The target is a maltose/galactoside acetyltransferase domain-containing protein from Alteromonadaceae.

Target sequence: MVTSSDVWQVMQNGDWYLAHSPALLTLRERAAQLCWLINQPNHNKQVRKDAIQQLLPHAVNVEIGERFACDFGVNIVCNGPLIIKNNVVILDHNTVTLGASVVIEDGVVIATVTHPIEEQKRKAGWQQAHAIHIGNNVTLGARCSVLPGATIPDDTQVLPETVVTASTFAI

Starting minibinder: MSKFELLAELVGSPKEFEAYLRIARGYLTEEEKEIAQKALENPEEITKEEQEKLIKKFNELIKKFQ

Structure prediction before any mutation:
């Protein structure tokens, strides 16, 4: 699996990398195919369960609603239980760690990736990603956004439509 | 420029573009919300002018959340 590639390690270290590097494209294509399978209407329950397990190999005891998307899947880490409702996007270019008893409501975005301020570098495809940590017994309210580098403490109820940044819960 | 080329230039993938539009929804005018919804559902119908408005908004959001 290309997760041991040089560009994967650069991305995991929070260093600048090129988004369209072949190893990353291969991994995104894999995740896109699995998301497509998970999102098929009227699919067989066992086929869907197996596809979720393949997409999220480091997540245990996960329930996923409709229209789920992620770019890689392999950087989503939890021991569960984890409930992901509908229309959730997780951009896991770096690690998204979730504790036990997490509920992610409809329309939530969790994004580890950020882009350069300079437009020419964005057009060239440069990205950087910072890990996100979500504690135990957390609810992410509907349509909230969790941005790169955020840490959400245990027992937090994030209100709907809230934007959580790296500074929101900083001590 | 095609919808896919715009998205690739802007954020690297259609899913990243969608995520940023959702993050942005509290900062969009009603016109921008309509354009954003069209871009997600019917990208081939987006005019060049509408594309430019979305690119401008994305650039503003990157600065805001850096």
């Amino acid at each position: 699996m290309v997760t041991s590639s040089d560009v994967w390690q650069v991305m995991q270290n929070g260093d600048w990398y090129l988004a369209h590097s072949p190893a990353l494209l291969t991994l995104r294509e894999r995740a896109a195919q699995l998301c497509w399978l998970i999102n098929q209407p009227n699919h067989n329950k066992q086929v869907r369960k197996d596809a979720i397990q393949q997409l999220l190999p480091h997540a245990v005891n996960v329930e996923i609603g409709e229209r789920f998307a992620c770019d890689f899947g392999v950087n989503i880490v939890c021991n569960g239980p984890l409930i992901i409702k509908n229309n959730v996007v997780i951009l896991d270019h770096n690690t998204v760690t979730l504790g036990a008893s997490v509920v992610i409501e409809d329309g939530v975005v969790i994004a580890t990736v950020t882009h350069p301020i300079e437009e020419q570098k964005r057009k060239a495809g440069w990205q950087q990603a910072h890990a996100i940590h979500i504690g135990n017994n957390v609810t992410l309210g509907a349509r909230c956004s969790v941005l790169p580098g955020a840490t959400i403490p245990d027992d937090t109820q994030v209100l709907p439509e809230t934007v959580v940044t790296a500074s929101t819960f900083a001590i | 420029m095609s919808k896919f080329e715009l998205l690739a230039e802007l954020v690297g993938s259609p899913k990243e573009f969608e995520a940023y539009l959702r993050i942005a929804r509290g900062y969009l005018t009603e016109e921008e919300k309509e354009i954003a919804q069209k871009a997600l559902e019917n990208p081939e119908e987006i005019t060049k002018e509408e594309q430019e408005k979305l690119i401008k908004k994305f650039n503003e959001l990157i600065k805001k959340f850096q």

All structures and outcomes here are computational predictions, and none has been tested experimentally.

The L10N and E16A variant of the starting minibinder is predicted to be less able to bind the target. L10, in helix 1, only grazes target H115 and R122, whereas E16, in helix 2, hydrogen-bonds to target H93 and Q127. Alanine cannot form these bonds, which may explain the decline, but the variant has no reliable pose to examine. The starting design remains the current lead.

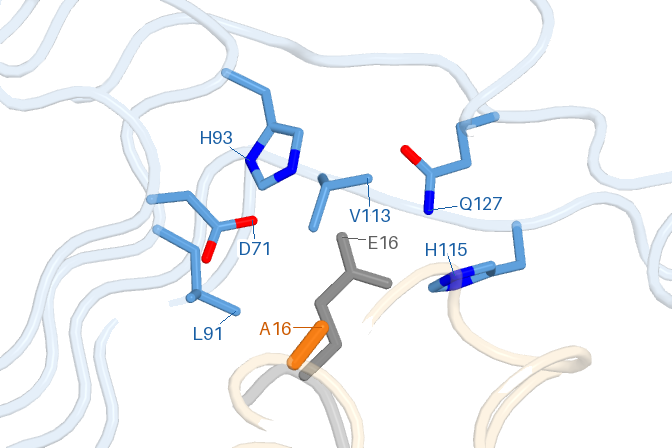
E16A is shown with target H93, H115 and Q127, with the old side chain gray, the new one orange and target residues blue. These views use one predicted model apiece and draw its polar contacts as dashes; the text counts only contacts that most of the models share.

The next design, with E16L and I62D, is predicted to bind far more weakly than the current lead. Leucine cannot replace the hydrogen bonds of E16, and aspartate removes the hydrophobic side chain that helix 4 rests against target R122. Either loss could matter, and the pose is too uncertain to distinguish them.

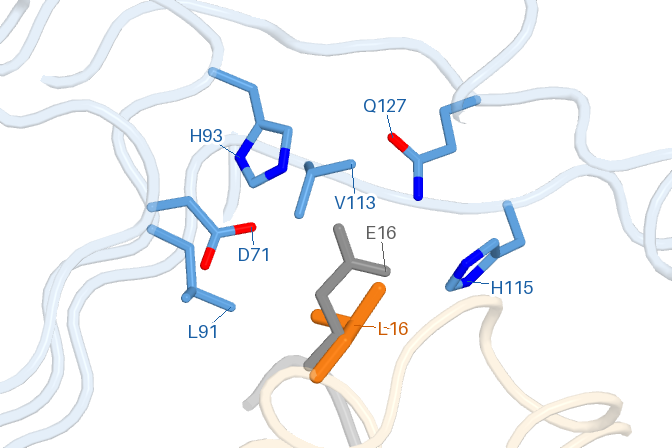
E16L is shown with target D71, L91, H93 and Q127.

On this prediction, A19L with R22H would make binding weaker. In helix 2, A19 lies against target L91 and V109, and R22 hydrogen-bonds to the backbone of target N87. Leucine may crowd the site of the small alanine, and histidine lacks arginine's reach, though no dependable pose supports either explanation.

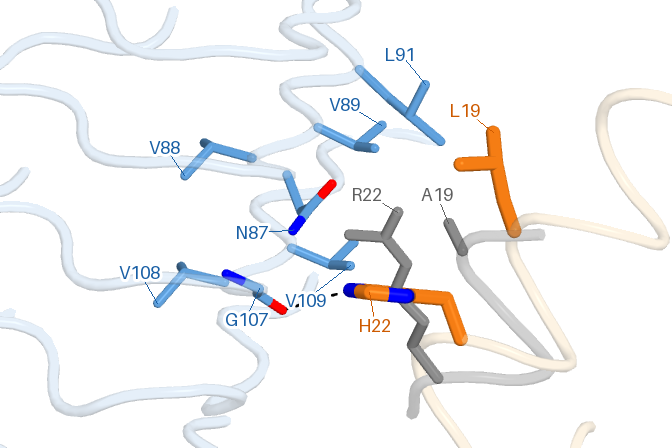
A19L and R22H are shown with target N87, L91 and V109.

Calculations indicate that K15L with G26K favors complex formation. In helix 2, K15 packs only against target A69, while leucine also reaches C70, D71, V89 and L91. The new loop residue K26 merely brushes target E161 and V163, and binder L10 gains a backbone hydrogen bond to target H115. Fuller coverage of a largely nonpolar patch is a plausible cause, although the substitutions are not separated. Both carry forward in the new current lead.

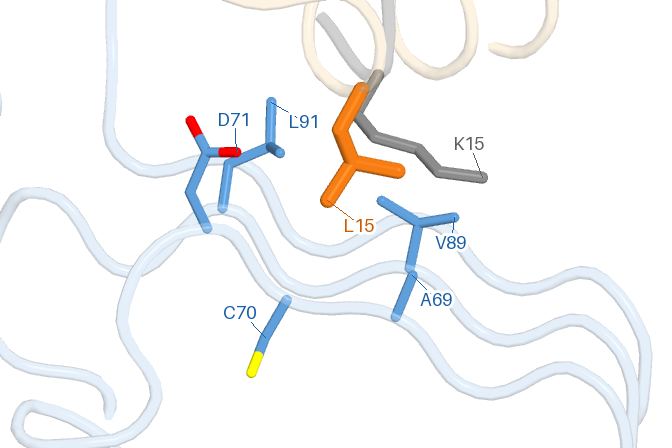
K15L is shown with target A69, C70, D71, V89 and L91.

Introduced into this lead, E16L and R22H give a predicted affinity that is severely compromised. L16 packs against target L91, V113 and H115, but loses the glutamate's salt bridge to target R28 and hydrogen bonds to H93 and Q127. H22 trades the bond to target N87 for bonds to G107, R143 and S145. Nonpolar packing at position 16 seems a poor replacement for polar contacts, though H22 may share the cost.

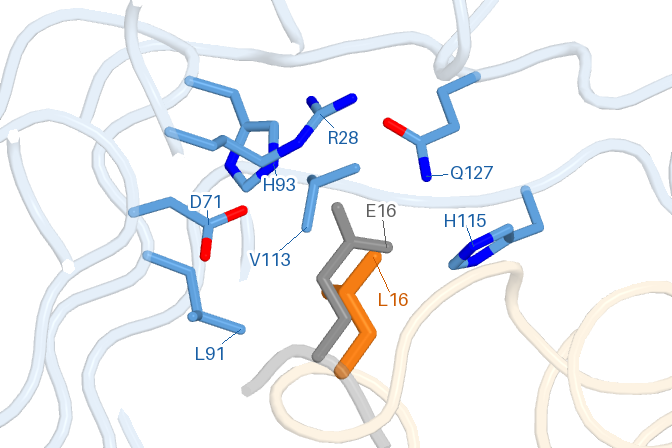
E16L is shown with target R28, H93, H115 and Q127.

For E16D with Y27F, predicted binding is lower. Aspartate keeps the charge and hydrogen-bonds to target H115 and Q127, but no longer engages R28 or H93. Binder loop position 27 only skims target V163 with either ring. This suggests that position 16 needs glutamate's length as well as its charge.

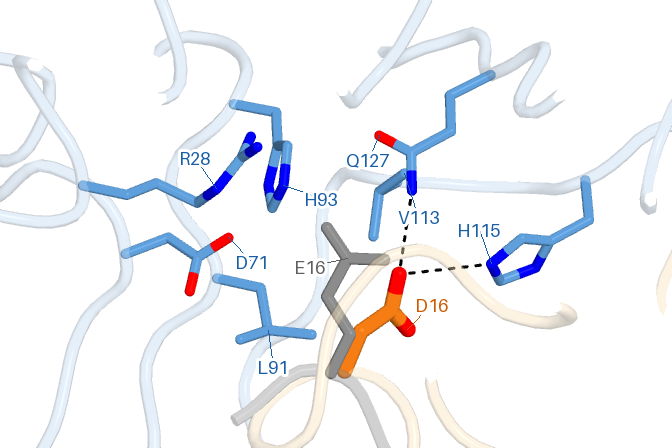
E16D is shown with target R28, H93, H115 and Q127.

The S2E and L15I variant is expected to leave the binder about as able to bind the target. Position 2 has no persistent contact before or after. Isoleucine retains only target A69 from leucine's patch, so leucine's wider coverage is apparently not essential. The current lead is kept.

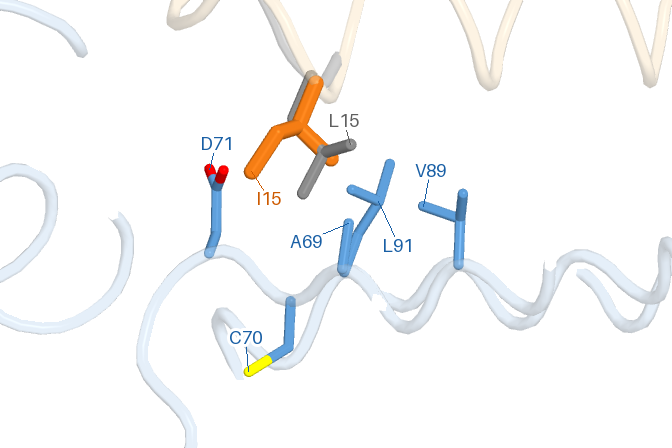
L15I is shown with target A69, V89 and L91.

With L15E and R22E, the binder is computed to bind more weakly than the current lead. E15 gives up the leucine's packing and places a negative charge near target D71. E22 loses the bond to target N87 but forms a salt bridge with R143. Repulsion and lost packing at position 15 probably outweigh that new pairing.

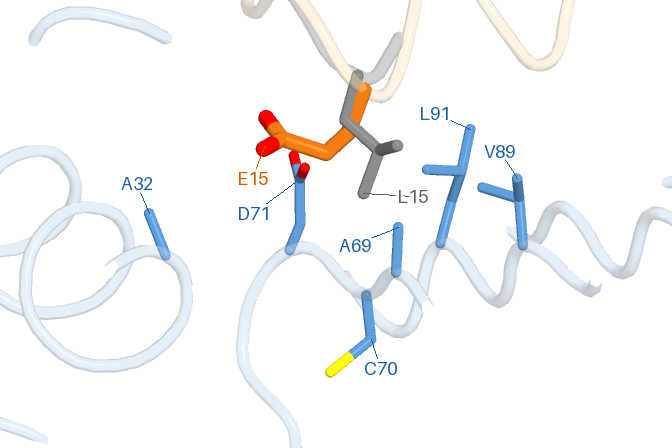
L15E is shown with target A69, D71 and L91.

On this prediction, E9K with F58P would weaken binding. E9, in helix 1, lies against target K123, whereas lysine makes no lasting contact, plausibly because the target's K123 and R122 repel it. P58 loses the phenylalanine's light contact with target H115, and proline may also distort helix 4.

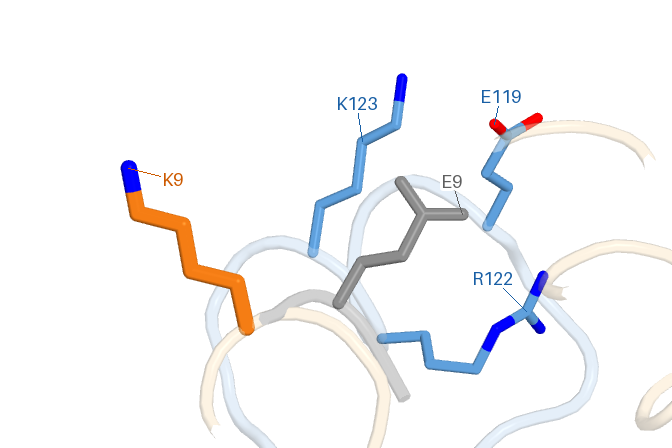
E9K is shown with target E119, R122 and K123.

Calculations indicate that L15F with A19M disfavors complex formation. F15 keeps target A69 and L91 but loses C70, D71 and V89. M19 extends beyond target L91 to V109 and A111, while binder E16 loses its salt bridge to target R28. The larger side chains may displace helix 2 enough to disturb nearby polar contacts.

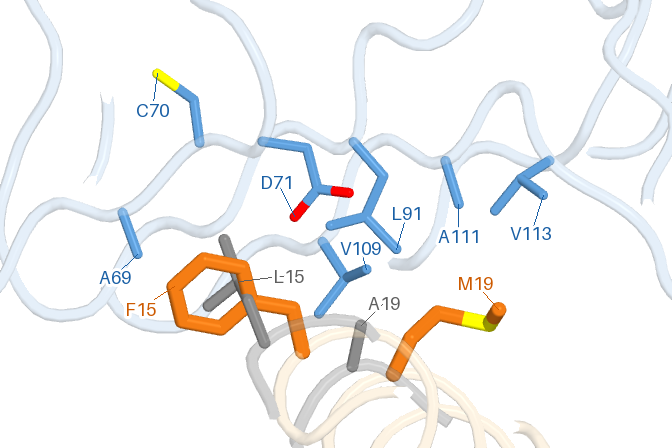
L15F and A19M are shown with target A69, L91, V109 and A111.

Introduced together, A19F and I62Y give a modelled affinity that is greatly reduced. F19 adds target V109, A111 and L147 to the alanine's contact with L91, but binder L15 loses target V89 and binder I23 loses target V109. Y62 meets target H115 and R122, as isoleucine does. Bulk at position 19 again appears to unseat its neighbors, although a cost from tyrosine cannot be excluded.

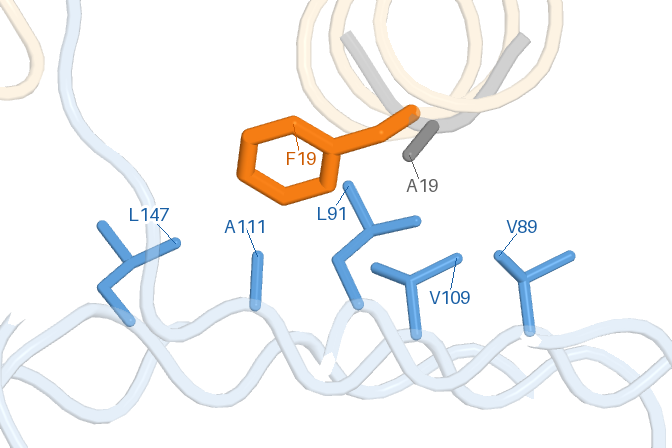
A19F is shown with target L91, V109, A111 and L147.

For L15I with R22G, predicted binding is roughly steady. I15 packs against target A69 and C70, while glycine loses the bond to target N87 and scarcely reaches V109. The arginine therefore seems dispensable, so losing its contacts is unlikely to explain the earlier declines involving position 22. Neither substitution is retained.

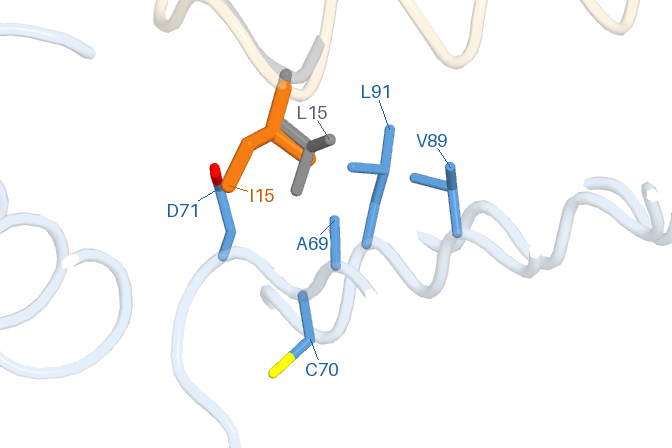
L15I is shown with target A69, C70 and D71.

The I23L and R25S variant is predicted to bind about as well as the current lead. In helix 2, L23 keeps target L147 and exchanges V109 for V163. In the following loop, serine loses the hydrogen bond to the backbone of target R143 but also removes a like-charge pairing with it. Binder K26 now bonds to target R143 and S145, which may compensate. The lead is unchanged.

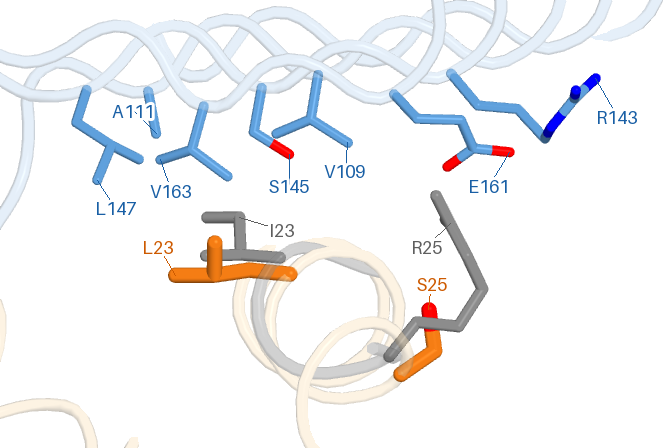
I23L and R25S are shown with target V109, R143, L147 and V163.

With A24G and Q66N, the binder is expected to bind more strongly than the current lead. Position 24, at the end of helix 2, has no stable target contact, and the terminal residue 66 rests on target I117 in both forms. Elsewhere, binder E9 gains a salt bridge to target K123, V11 packs against target H115, and the L10 backbone switches from target H115 to R122. Binder E16 loses its bridge to target R28, which is evidently not essential. The benefit may come from a shifted pose, as the substituted residues' own contacts do not explain it. This design becomes the current lead.

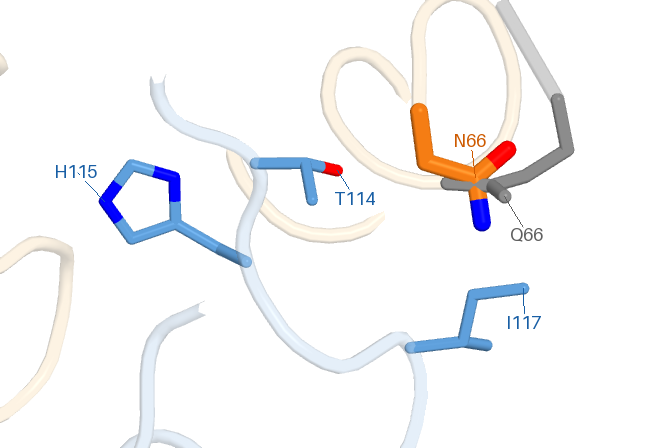
Q66N is shown with target T114, H115 and I117, with the old binder laid onto the new pose.

On this prediction, A8G with L15K would make binding weaker. Lysine again contacts only target A69, consistent with a preference for an uncharged aliphatic residue here. G8 loses light contacts with target H20, R122 and K123, and may loosen helix 1, whose E9 salt bridge and L10 backbone bond both disappear.

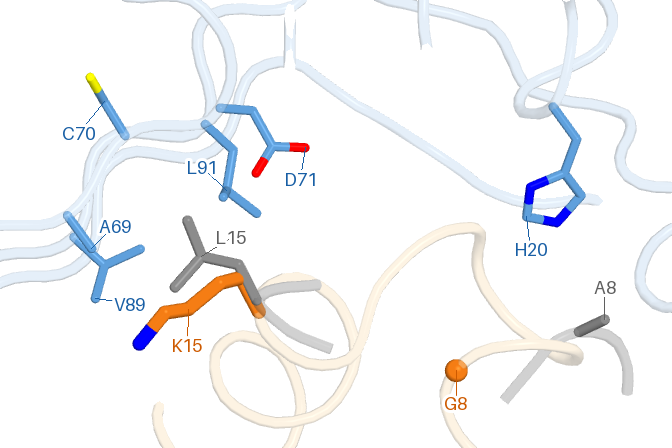
L15K and A8G are shown with target H20, A69, V89 and L91.

Calculations indicate that F4E with L28I favors complex formation. Neither binder position, in helix 1 and the loop after helix 2 respectively, holds a steady target contact before or after. Binder R25 loses a salt bridge to target E161, so the contacts do not account for the gain. Both substitutions are carried forward.

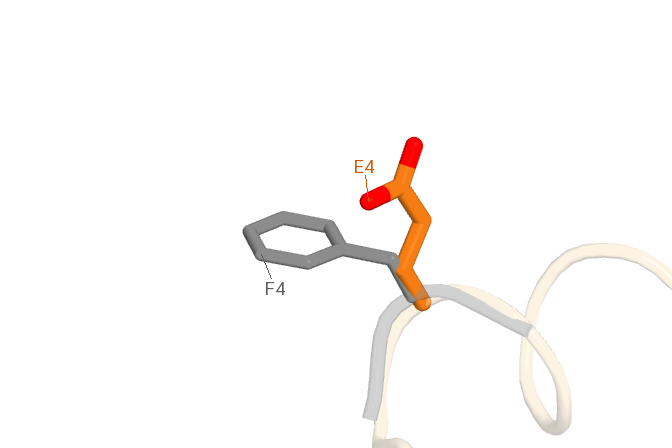
F4E is shown, with no target residue close enough to be drawn.

This design is the best overall, combining F4E, K15L, A24G, G26K, L28I and Q66N. It has a confidently modelled interface and is predicted to bind far better than the starting design.

Final sequence: MSKEELLAELVGSPLEFEAYLRIGRKYITEEEKEIAQKALENPEEITKEEQEKLIKKFNELIKKFN

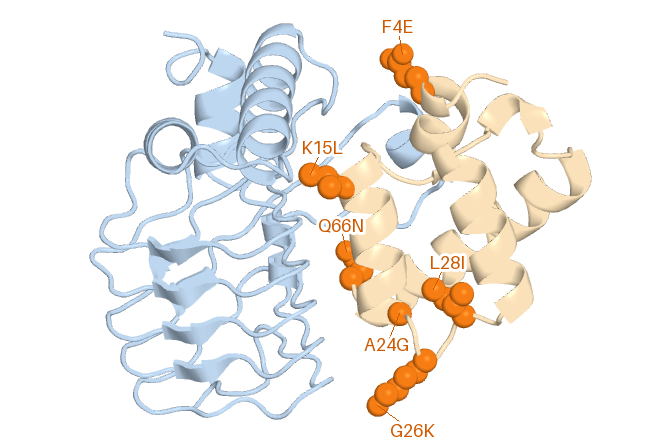
The whole final complex is shown with the target pale blue, the binder pale orange and side chains that differ from the start as orange spheres.

Because substitutions were made in pairs, preferences at single positions are inferences. The predictions favor a helix 2 that carries leucine or isoleucine at position 15 near target A69, a small alanine at 19 against target L91, and isoleucine or leucine at 23 against target L147. Between these, they favor glutamate at 16, which hydrogen-bonds to target H93, H115 and Q127, alongside binder Y20, which also bonds to H115. The arginines at binder positions 22 and 25 appear replaceable.

Beyond helix 2, the favored design pairs E9 with target K123 and bonds the L10 backbone and N59 to target R122. It places I62 against target H115 and R122, F65 against L147 and V163, and N66 against T114 and I117. The predictions argue against charged or aromatic residues at 15, nonpolar or shorter residues at 16, and added bulk at 19. Less certainly, they also disfavor lysine at 9, proline at 58, and aspartate or tyrosine at 62.